The target is a bacteriocin immunity protein from bacteria.

Target sequence: MKKMTKKELIELVKKIKNCEGSEEEIDDMIDILEKNIIYPDISNLIFYDEKTPEEIIDIALAYKAIQL

Starting nanobody, numbered sequentially like the target: QVQLQESGGGLVQAGGSLRLSCAASGRGFTLTVMGWFRQAPGTEREFVAAIIVSILMTYYADSVKGRFTISIDKAKNTVYLQMNSLKPEDTAVYYCAAIAEDEDGYLDDYWGQGTQVTVSS

Structure prediction before any mutation:
């Protein structure tokens, strides 16, 4: 599987957050994100926290760092 | 490639203070997260503190909250760890770590070589 750049991850979060697609397409995007980002229940961070897509990615990366 | 260089370690009496520095250098990188870990002999490496570079949001291990402060000088690509009220159990090798984008925008993890902190009673 090809890795995603940080910019691509931010754009993916933006599309999910803005509901850019059918319910099935959004579910697929969340699955892709979960394969690239280690964060428990990232959907909560995306939908129920008032963070920008970049902030969401940065917070998820900080969680990964802490788990090292 | 990003290179991390720690400094500021040494020997200090219990109750004392030290300030660690970690300078990031290299070509075509952007820091996302920087942090500190430590490892004492015969133990697993443990998380100490981290900072999200873009929003300056900080995280601390429970064992160091209220005593240690992480900060960053973005212009110097340097993170600091101010360690106050030091205890003998803080004795360890302290490692700087970073998550950074390379020049193609891909994320990777980077580690320093470590600096020894020894707290005597």
């Amino acid at each position: 599987m090809k890795k995603m750049t940080k910019k691509e991850l931010i754009e993916l979060v933006k599309k999910i957050k803005n509901c850019e697609g059918s319910e099935e397409e959004i579910d697929d995007m969340i699955d892709i994100l979960e394969k690239n980002i280690i964060y428990p229940d990232i959907s909560n961070l995306i939908f129920y926290d008032e963070k920008t897509p970049e902030e969401i990615i940065d917070i998820a990366l900080a969680y990964k760092a802490i788990q090292l | 490639q990003v290179q991390l260089q720690e400094s500021g370690g040494g020997l200090v009496q219990a109750g004392g203070s030290l300030r660690l520095s970690c300078a990031a250098s290299g070509r075509g990188f952007t820091l996302t997260v920087m942090g500190w870990f430590r490892q004492a002999p015969g133990t697993e490496r443990e998380f100490v503190a981290a900072i999200i570079v873009s929003i300056l949001m900080t995280y601390y291990a429970d064992s160091v909250k209220g005593r240690f402060t992480i900060s960053i000088d973005k212009a110097k690509n340097t993170v600091y760890l101010q360690m106050n009220s030091l205890k003998p159990e803080d004795t360890a090798v302290y490692y700087c770590a970073a998550i950074a984008e390379d020049e193609d925008g891909y994320l990777d993890d980077y580690w320093g070589q470590g600096t020894q902190v020894t707290v005597s009673s």

All structures and binding effects described here are computed predictions, not measurements.

The first round gives the binder arginine in place of Ser54, aspartate in place of Glu101 and lysine in place of Leu107. This variant is predicted to be strongly affinity-lowering. Originally, Ser54 in CDR2 hydrogen-bonds to the target's Asp58, while in CDR3 Glu101 rests against target Lys6 and Leu107 against Lys6 and Leu61. The variant cannot be placed reliably, so its contacts are unknown, though a lysine beside Lys6 may be repelled. The starting design remains the parent sequence.

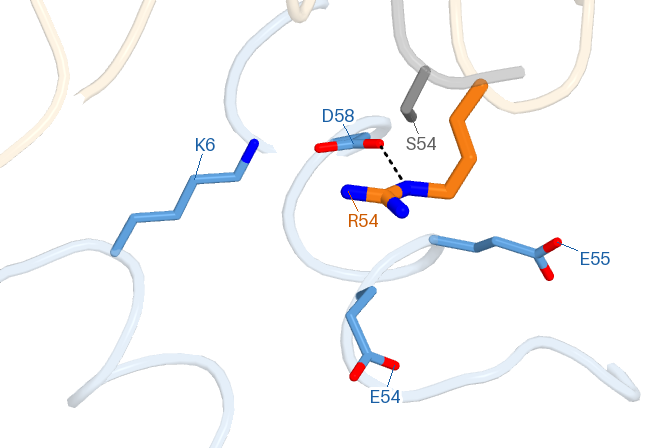
Arginine in place of Ser54 near target Lys6, Glu54 and Asp58, with the old side chain gray, the new one orange and target residues blue. Only one of the repeated predictions is pictured each time, with dashes for its possible hydrogen bonds; the description keeps to bonds found in a majority of the models.

Next come tyrosine in place of Ile52, lysine in place of Gly105 and glutamate in place of Asp109. The change is predicted to hurt binding badly. In the parent sequence, Ile52 lies against the target's helical Asp58, Ile59 and Ala62, Gly105 makes a backbone-to-backbone hydrogen bond with target Lys6, and Asp109 forms a salt bridge with target Lys64. Again no dependable structure emerges; added bulk at 52 or 105 is a possible cause.

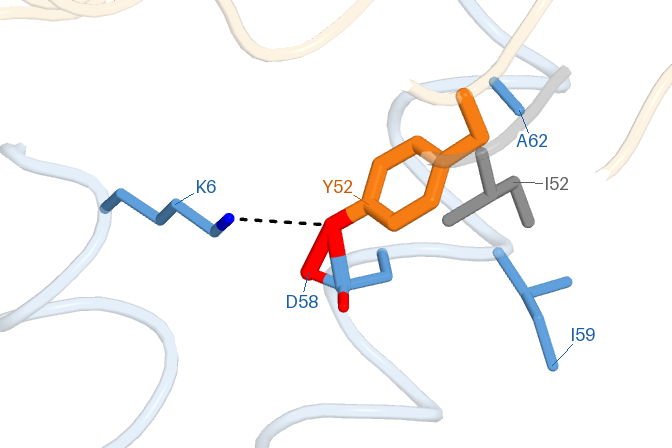
Tyrosine in place of Ile52, with target Asp58, Ile59 and Ala62.

The third round tries phenylalanine in place of Val33, glutamine in place of Glu101 and leucine in place of Gly105. Per the model, binding falls far below that of the parent sequence. Val33 in CDR1 sits against the target's Leu61 and Ala62, where an aromatic ring may not fit, but the pose is too uncertain to single out any edit.

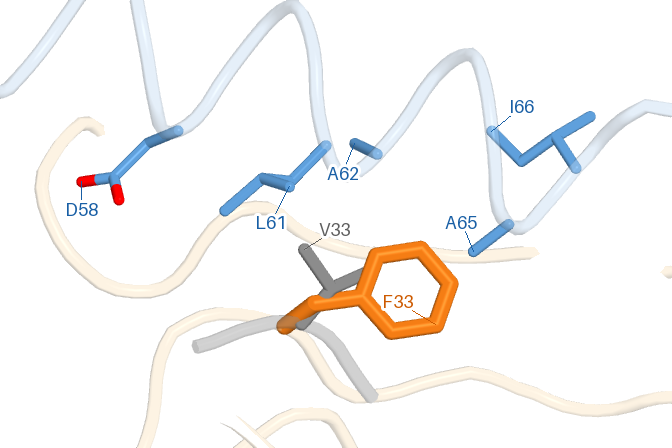
Phenylalanine in place of Val33, with target Leu61, Ala62 and Ala65.

The fourth round shortens CDR3 side chains, with valine in place of Ile99, aspartate in place of Glu101 and asparagine in place of Tyr106. All told, the variant is expected to bind more weakly. Ile99 covers target Leu61 and Ala65, and Tyr106 spans target Lys3, Met4 and Thr5. The new residues only graze Ala65, Lys6 and Thr5, respectively, and Gly105 loses its hydrogen bond, suggesting that the loop no longer lies snugly.

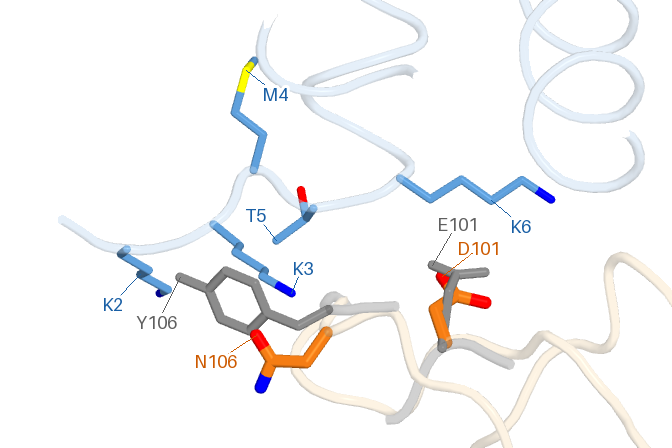
Asparagine in place of Tyr106 and aspartate in place of Glu101, with target Lys3, Met4, Thr5 and Lys6.

Round five introduces methionine in place of Ile55 and isoleucine in place of Leu107. The pair is predicted to be affinity-enhancing. Ile55 touches only the target's Glu55, whereas the longer, flexible methionine also reaches Lys51 and Ile59. Ile107 keeps leucine's contacts with target Lys6 and Leu61. The binder's Asp109 loses its salt bridge to target Lys64, which Ile99 now touches. Broader packing plausibly outweighs that loss, and this variant becomes the parent sequence.

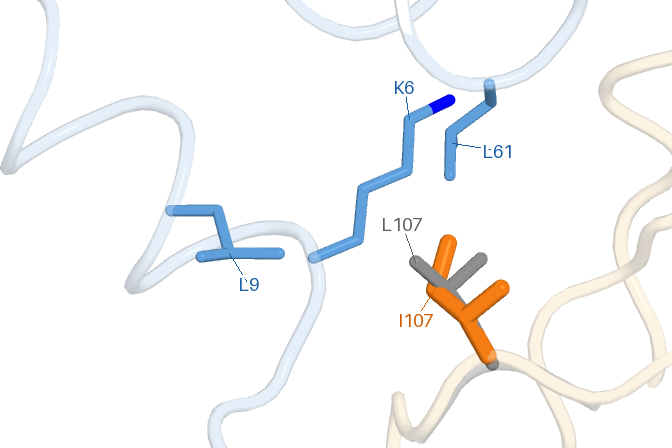
Isoleucine in place of Leu107, with target Lys6, Leu9 and Leu61.

With isoleucine in place of Val33 and asparagine in place of Gly105, the change is predicted to hurt binding. Ile33 touches the same target residues as valine, and Asn105 keeps the backbone bond while adding contact with target Thr5. However, the binder's Thr32 and Ile99 both leave target Leu61, and Ile99 also leaves Lys64. The larger side chains may be displacing their neighbours.

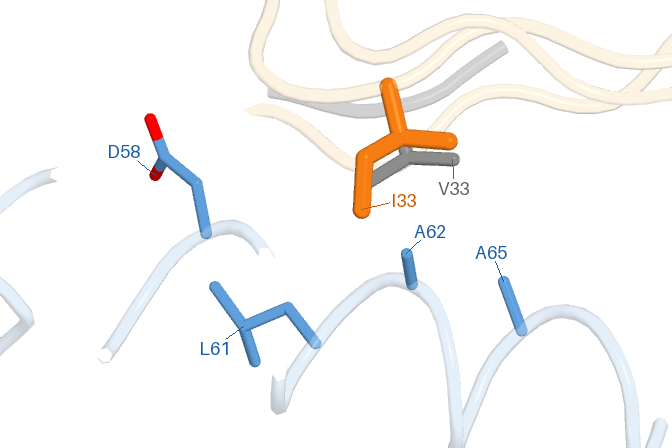
Isoleucine in place of Val33, with target Leu61 and Ala62.

Round seven combines arginine in place of Tyr59, glutamine in place of Gly105 and alanine in place of Tyr106. Modelled binding moves sharply downward from the parent sequence. Arg59 in CDR2 still meets target Ile66, but Gln105 exchanges the backbone bond for contact with target Thr5, and Ala106 holds none of the tyrosine's partners. CDR3 has probably lost much of its grip on the target's N-terminal stretch.

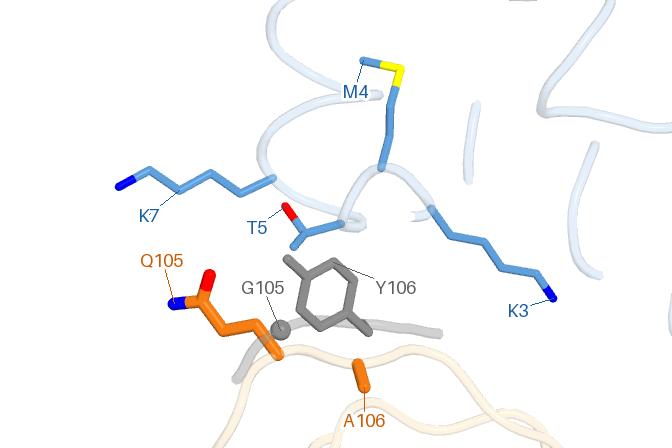
Glutamine in place of Gly105 and alanine in place of Tyr106, with target Lys3, Met4 and Thr5.

The eighth round uses leucine in place of Tyr59, leucine in place of Ile99 and valine in place of Ile107. Overall, the variant is predicted to bind less tightly. Val107 keeps its partners, but Leu59 only brushes target Ile66 and Ala62, and Leu99 misses target Lys64. The binder's Thr32 and Val33 also lose target Leu61. Shape, as well as hydrophobicity, appears to matter here.

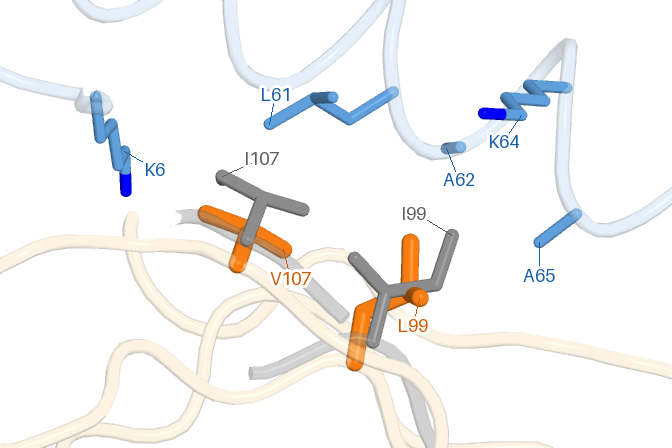
Leucine in place of Ile99 and valine in place of Ile107, with target Lys6, Leu61, Lys64 and Ala65.

Round nine brings aspartate in place of Thr32, arginine in place of Ser54 and threonine in place of Glu101. The model marks this variant as affinity-enhancing. Thr32's hydrogen bond to target Lys6 becomes a salt bridge, and so does Ser54's to target Asp58. Arg54 also lies against target Glu54, while Thr101 hardly reaches Lys6. Each new charge has a like charge nearby on the target, Asp58 for Asp32 and Lys6 for Arg54, so the two may work as a balanced pair. That could explain why Arg54 fares differently than in the first round, although its companion edits differ too. This is the new parent sequence.

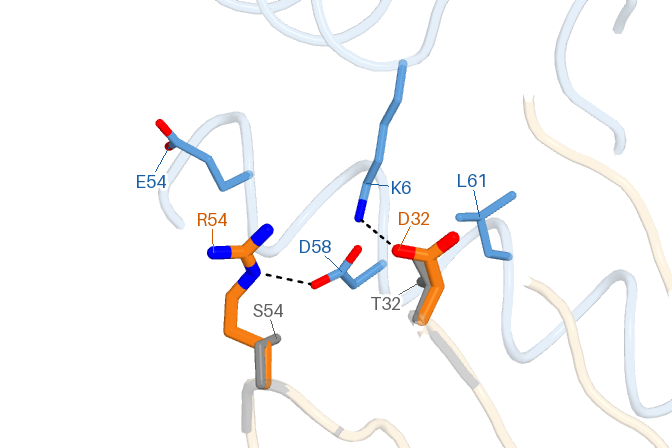
Aspartate in place of Thr32 and arginine in place of Ser54, with target Lys6, Glu54, Asp58 and Leu61.

Next are leucine in place of Ile52 and proline in place of Ile107. Together they are predicted to hurt binding severely. Leu52 retains isoleucine's partners, though the binder's Arg54 packs less closely on target Asp58. Pro107 keeps target Leu61 but loses Lys6. Proline's rigid ring and lack of a backbone NH may suit this part of CDR3 poorly.

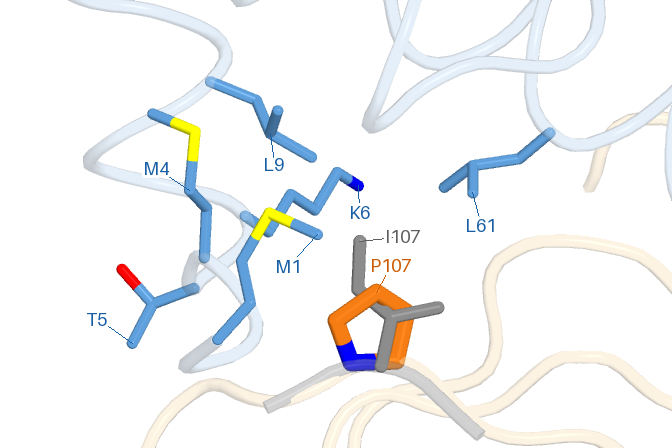
Proline in place of Ile107, with target Lys6, Leu9 and Leu61.

Round eleven pairs isoleucine in place of Val33 with arginine in place of Gly105. Per the model, binding drops far below the parent sequence. Ile33 again keeps valine's contacts, but Arg105 loses the backbone bond and only skims target Thr5 and Lys6, perhaps because this lysine-rich stretch repels it. Farther away, the binder's Arg45 and Asp109 lose hold of the target's terminal Leu68.

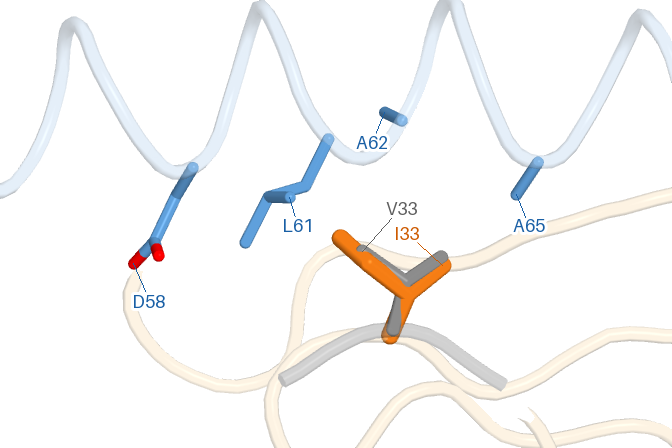
Isoleucine in place of Val33, with target Asp58, Leu61, Ala62 and Ala65.

The twelfth round tests asparagine in place of Val33, serine in place of Ile52 and glutamine in place of Gly105. On balance, weaker binding is expected. Asn33 hydrogen-bonds to the backbone of target Leu61 and touches Ala65, and Gln105 keeps the backbone bond this time. Ser52, however, retains only a faint contact with target Ala62. The new polar bond probably cannot repay the lost hydrophobic cover on the helix.

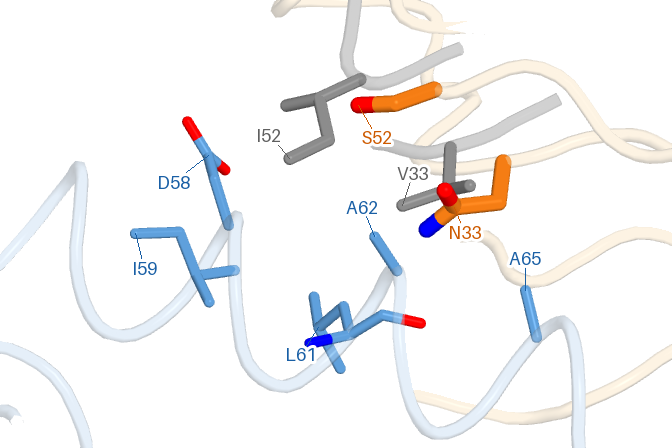
Asparagine in place of Val33 and serine in place of Ile52, with target Ile59, Leu61, Ala62 and Ala65.

With leucine in place of Ile107 and tyrosine in place of Asp109, the variant is computed to be affinity-lowering. Leu107 touches the same target residues as isoleucine. Tyr109 keeps aspartate's contact with target Leu68 and adds Lys64, which the binder's Ile99 loses. The ring may simply take over an existing contact, but these shifts do not clearly explain the decline.

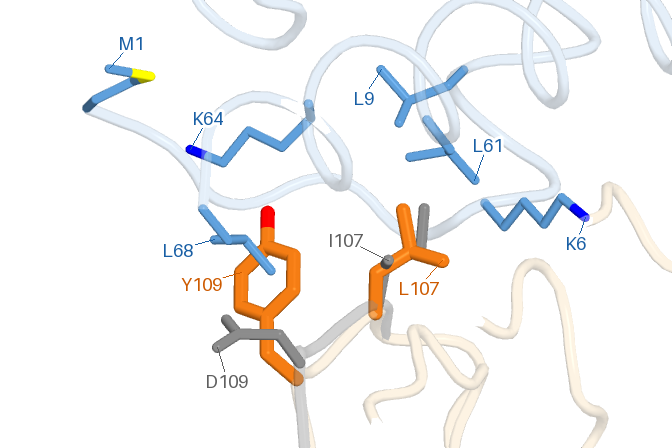
Leucine in place of Ile107 and tyrosine in place of Asp109, with target Lys6, Leu61, Lys64 and Leu68.

Round fourteen tries valine in place of Ile52 and alanine in place of Gly105. The change is predicted to weaken binding. Val52 holds target Asp58 but no longer reaches Ile59 or Ala62. Ala105 preserves the backbone bond and touches target Thr5 and Lys7, while its neighbour Tyr106 loses target Met4. Even a methyl group removed or added seems able to disturb the fit.

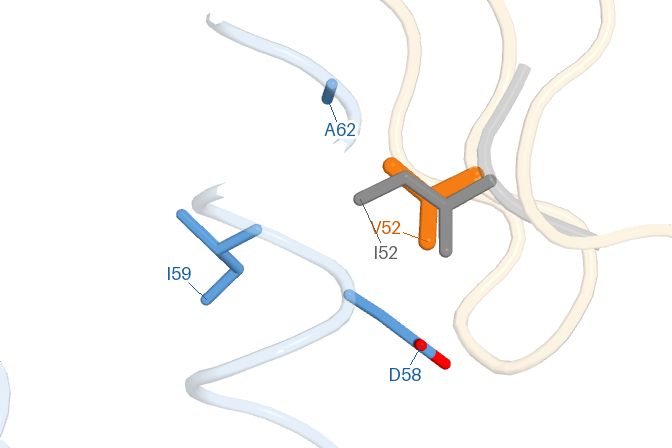
Valine in place of Ile52, with target Asp58, Ile59 and Ala62.

Then come serine in place of Thr30 and valine in place of Asp109. Relative to the parent sequence, modelled binding moves upward. Neither residue at CDR1 position 30 makes lasting contact with the target. Val109, like the aspartate, rests against target Leu68, and the binder's Arg54 loses some packing on target Asp58 but keeps the salt bridge. The contacts show no obvious gain, though a small nonpolar side chain plausibly suits leucine better than an unpaired charge does. Both edits enter the parent sequence.

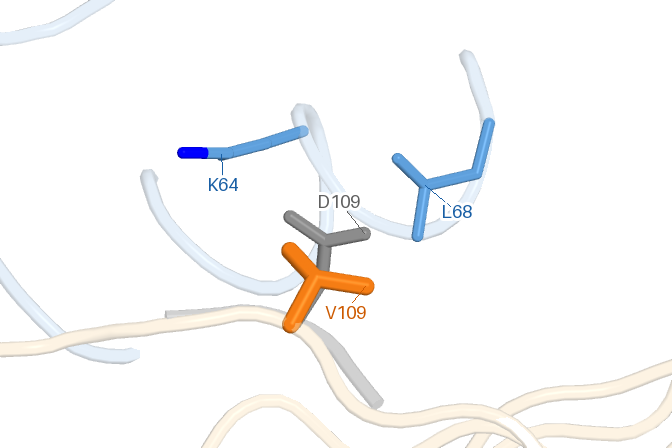
Valine in place of Asp109, with target Lys64 and Leu68.

Round sixteen has glutamine in place of Asp32, leucine in place of Ile107 and arginine in place of Val109. All told, the variant is predicted to bind much more weakly. Gln32 reduces the salt bridge with target Lys6 to a hydrogen bond, and Leu107 lacks the backbone hydrogen bond that Ile107 now makes to target Lys3. Arg109 leaves target Leu68 to bond with the backbone of Lys64 and Ala65. Losing the charge pair while adding positive charge near Lys64 is a plausible cause.

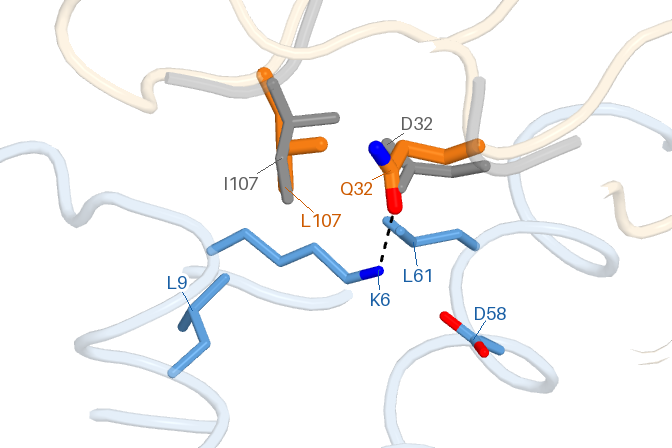
Glutamine in place of Asp32 and leucine in place of Ile107, with target Lys6, Asp58 and Leu61.

With leucine in place of Gly105 and proline in place of Asp108, the change is expected to hurt binding greatly. Position 108 has no stable target contact either way. Leu105 forfeits the backbone bond to target Lys6, and the binder's Tyr106 slips off target Met4 and Thr5. Either edit could be reshaping CDR3.

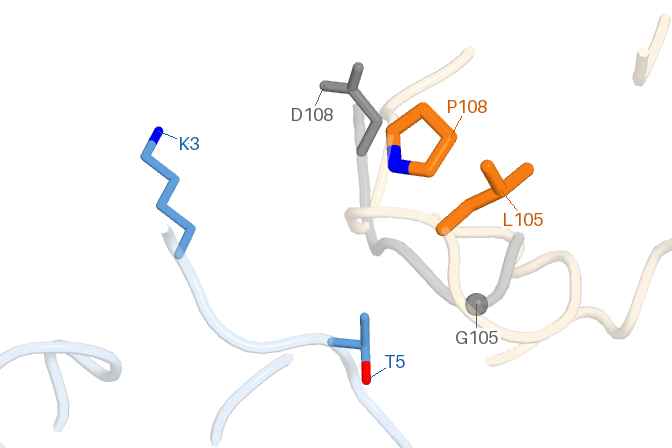
Leucine in place of Gly105 and proline in place of Asp108, with target Lys3 and Thr5.

Round eighteen combines lysine in place of Arg54, glutamate in place of Tyr59 and tryptophan in place of Thr101. Per the model, binding falls steeply from the parent sequence. Lys54 forms its salt bridge with target Glu54 instead of Asp58, and Glu59 keeps target Ile66 but loses Ala62. Trp101 gains packing on target Lys6, Leu9 and Leu61, yet the binder's Asp32 and Ile107 lose theirs on Lys6, and Ile107's bond to target Lys3 disappears. The large ring may crowd out better contacts.

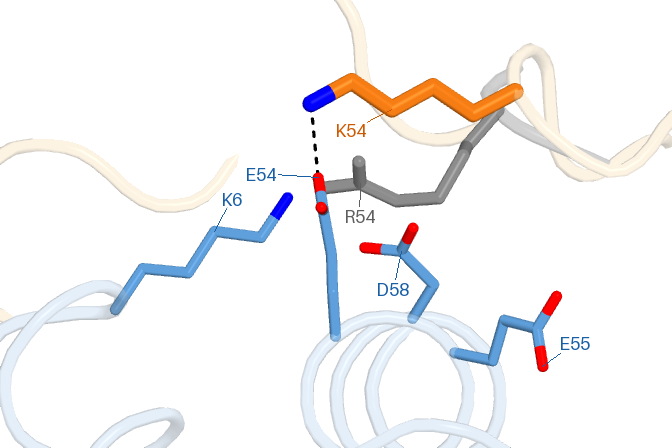
Lysine in place of Arg54, with target Lys6, Glu54 and Asp58.

The best design is the one from round fifteen, which carries Ser30, Asp32, Arg54, Met55, Thr101, Ile107 and Val109. It has a confidently modelled interface and is predicted to bind far better than the starting nanobody.

Final sequence: QVQLQESGGGLVQAGGSLRLSCAASGRGFSLDVMGWFRQAPGTEREFVAAIIVRMLMTYYADSVKGRFTISIDKAKNTVYLQMNSLKPEDTAVYYCAAIATDEDGYIDVYWGQGTQVTVSS

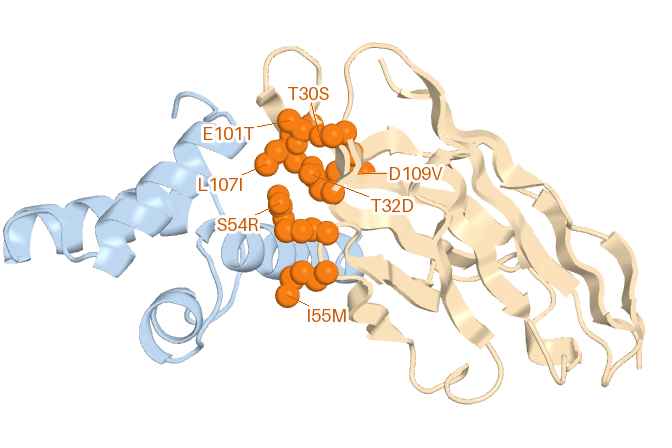
The final complex, with the target pale blue, the binder pale orange and side chains that differ from the start as orange spheres.

Because edits always came in groups, each position's preference is an inference. The predictions favor closely fitted hydrophobic cover along the target's C-terminal helix: the binder's Val33, Ile52, Ile99 and Ile107 around target Ile59, Leu61, Ala62 and Ala65, with flexible Met55 reaching toward Lys51. Aromatic Phe47 and Tyr59 cover target Ile66, while Phe37, Trp111 and a small nonpolar residue at 109 meet target Leu68.

They also favor complementary charges, with the binder's Asp32 facing target Lys6 and Arg54 facing target Asp58. Along the target's N-terminal stretch, they favor Gly105 for its backbone bond and the broad ring of Tyr106. They argue against replacing Val33, Ile52 or Gly105, shrinking Tyr59 or Tyr106, putting proline into CDR3, and adding positive charge or a bulky ring to that loop near the target's lysines.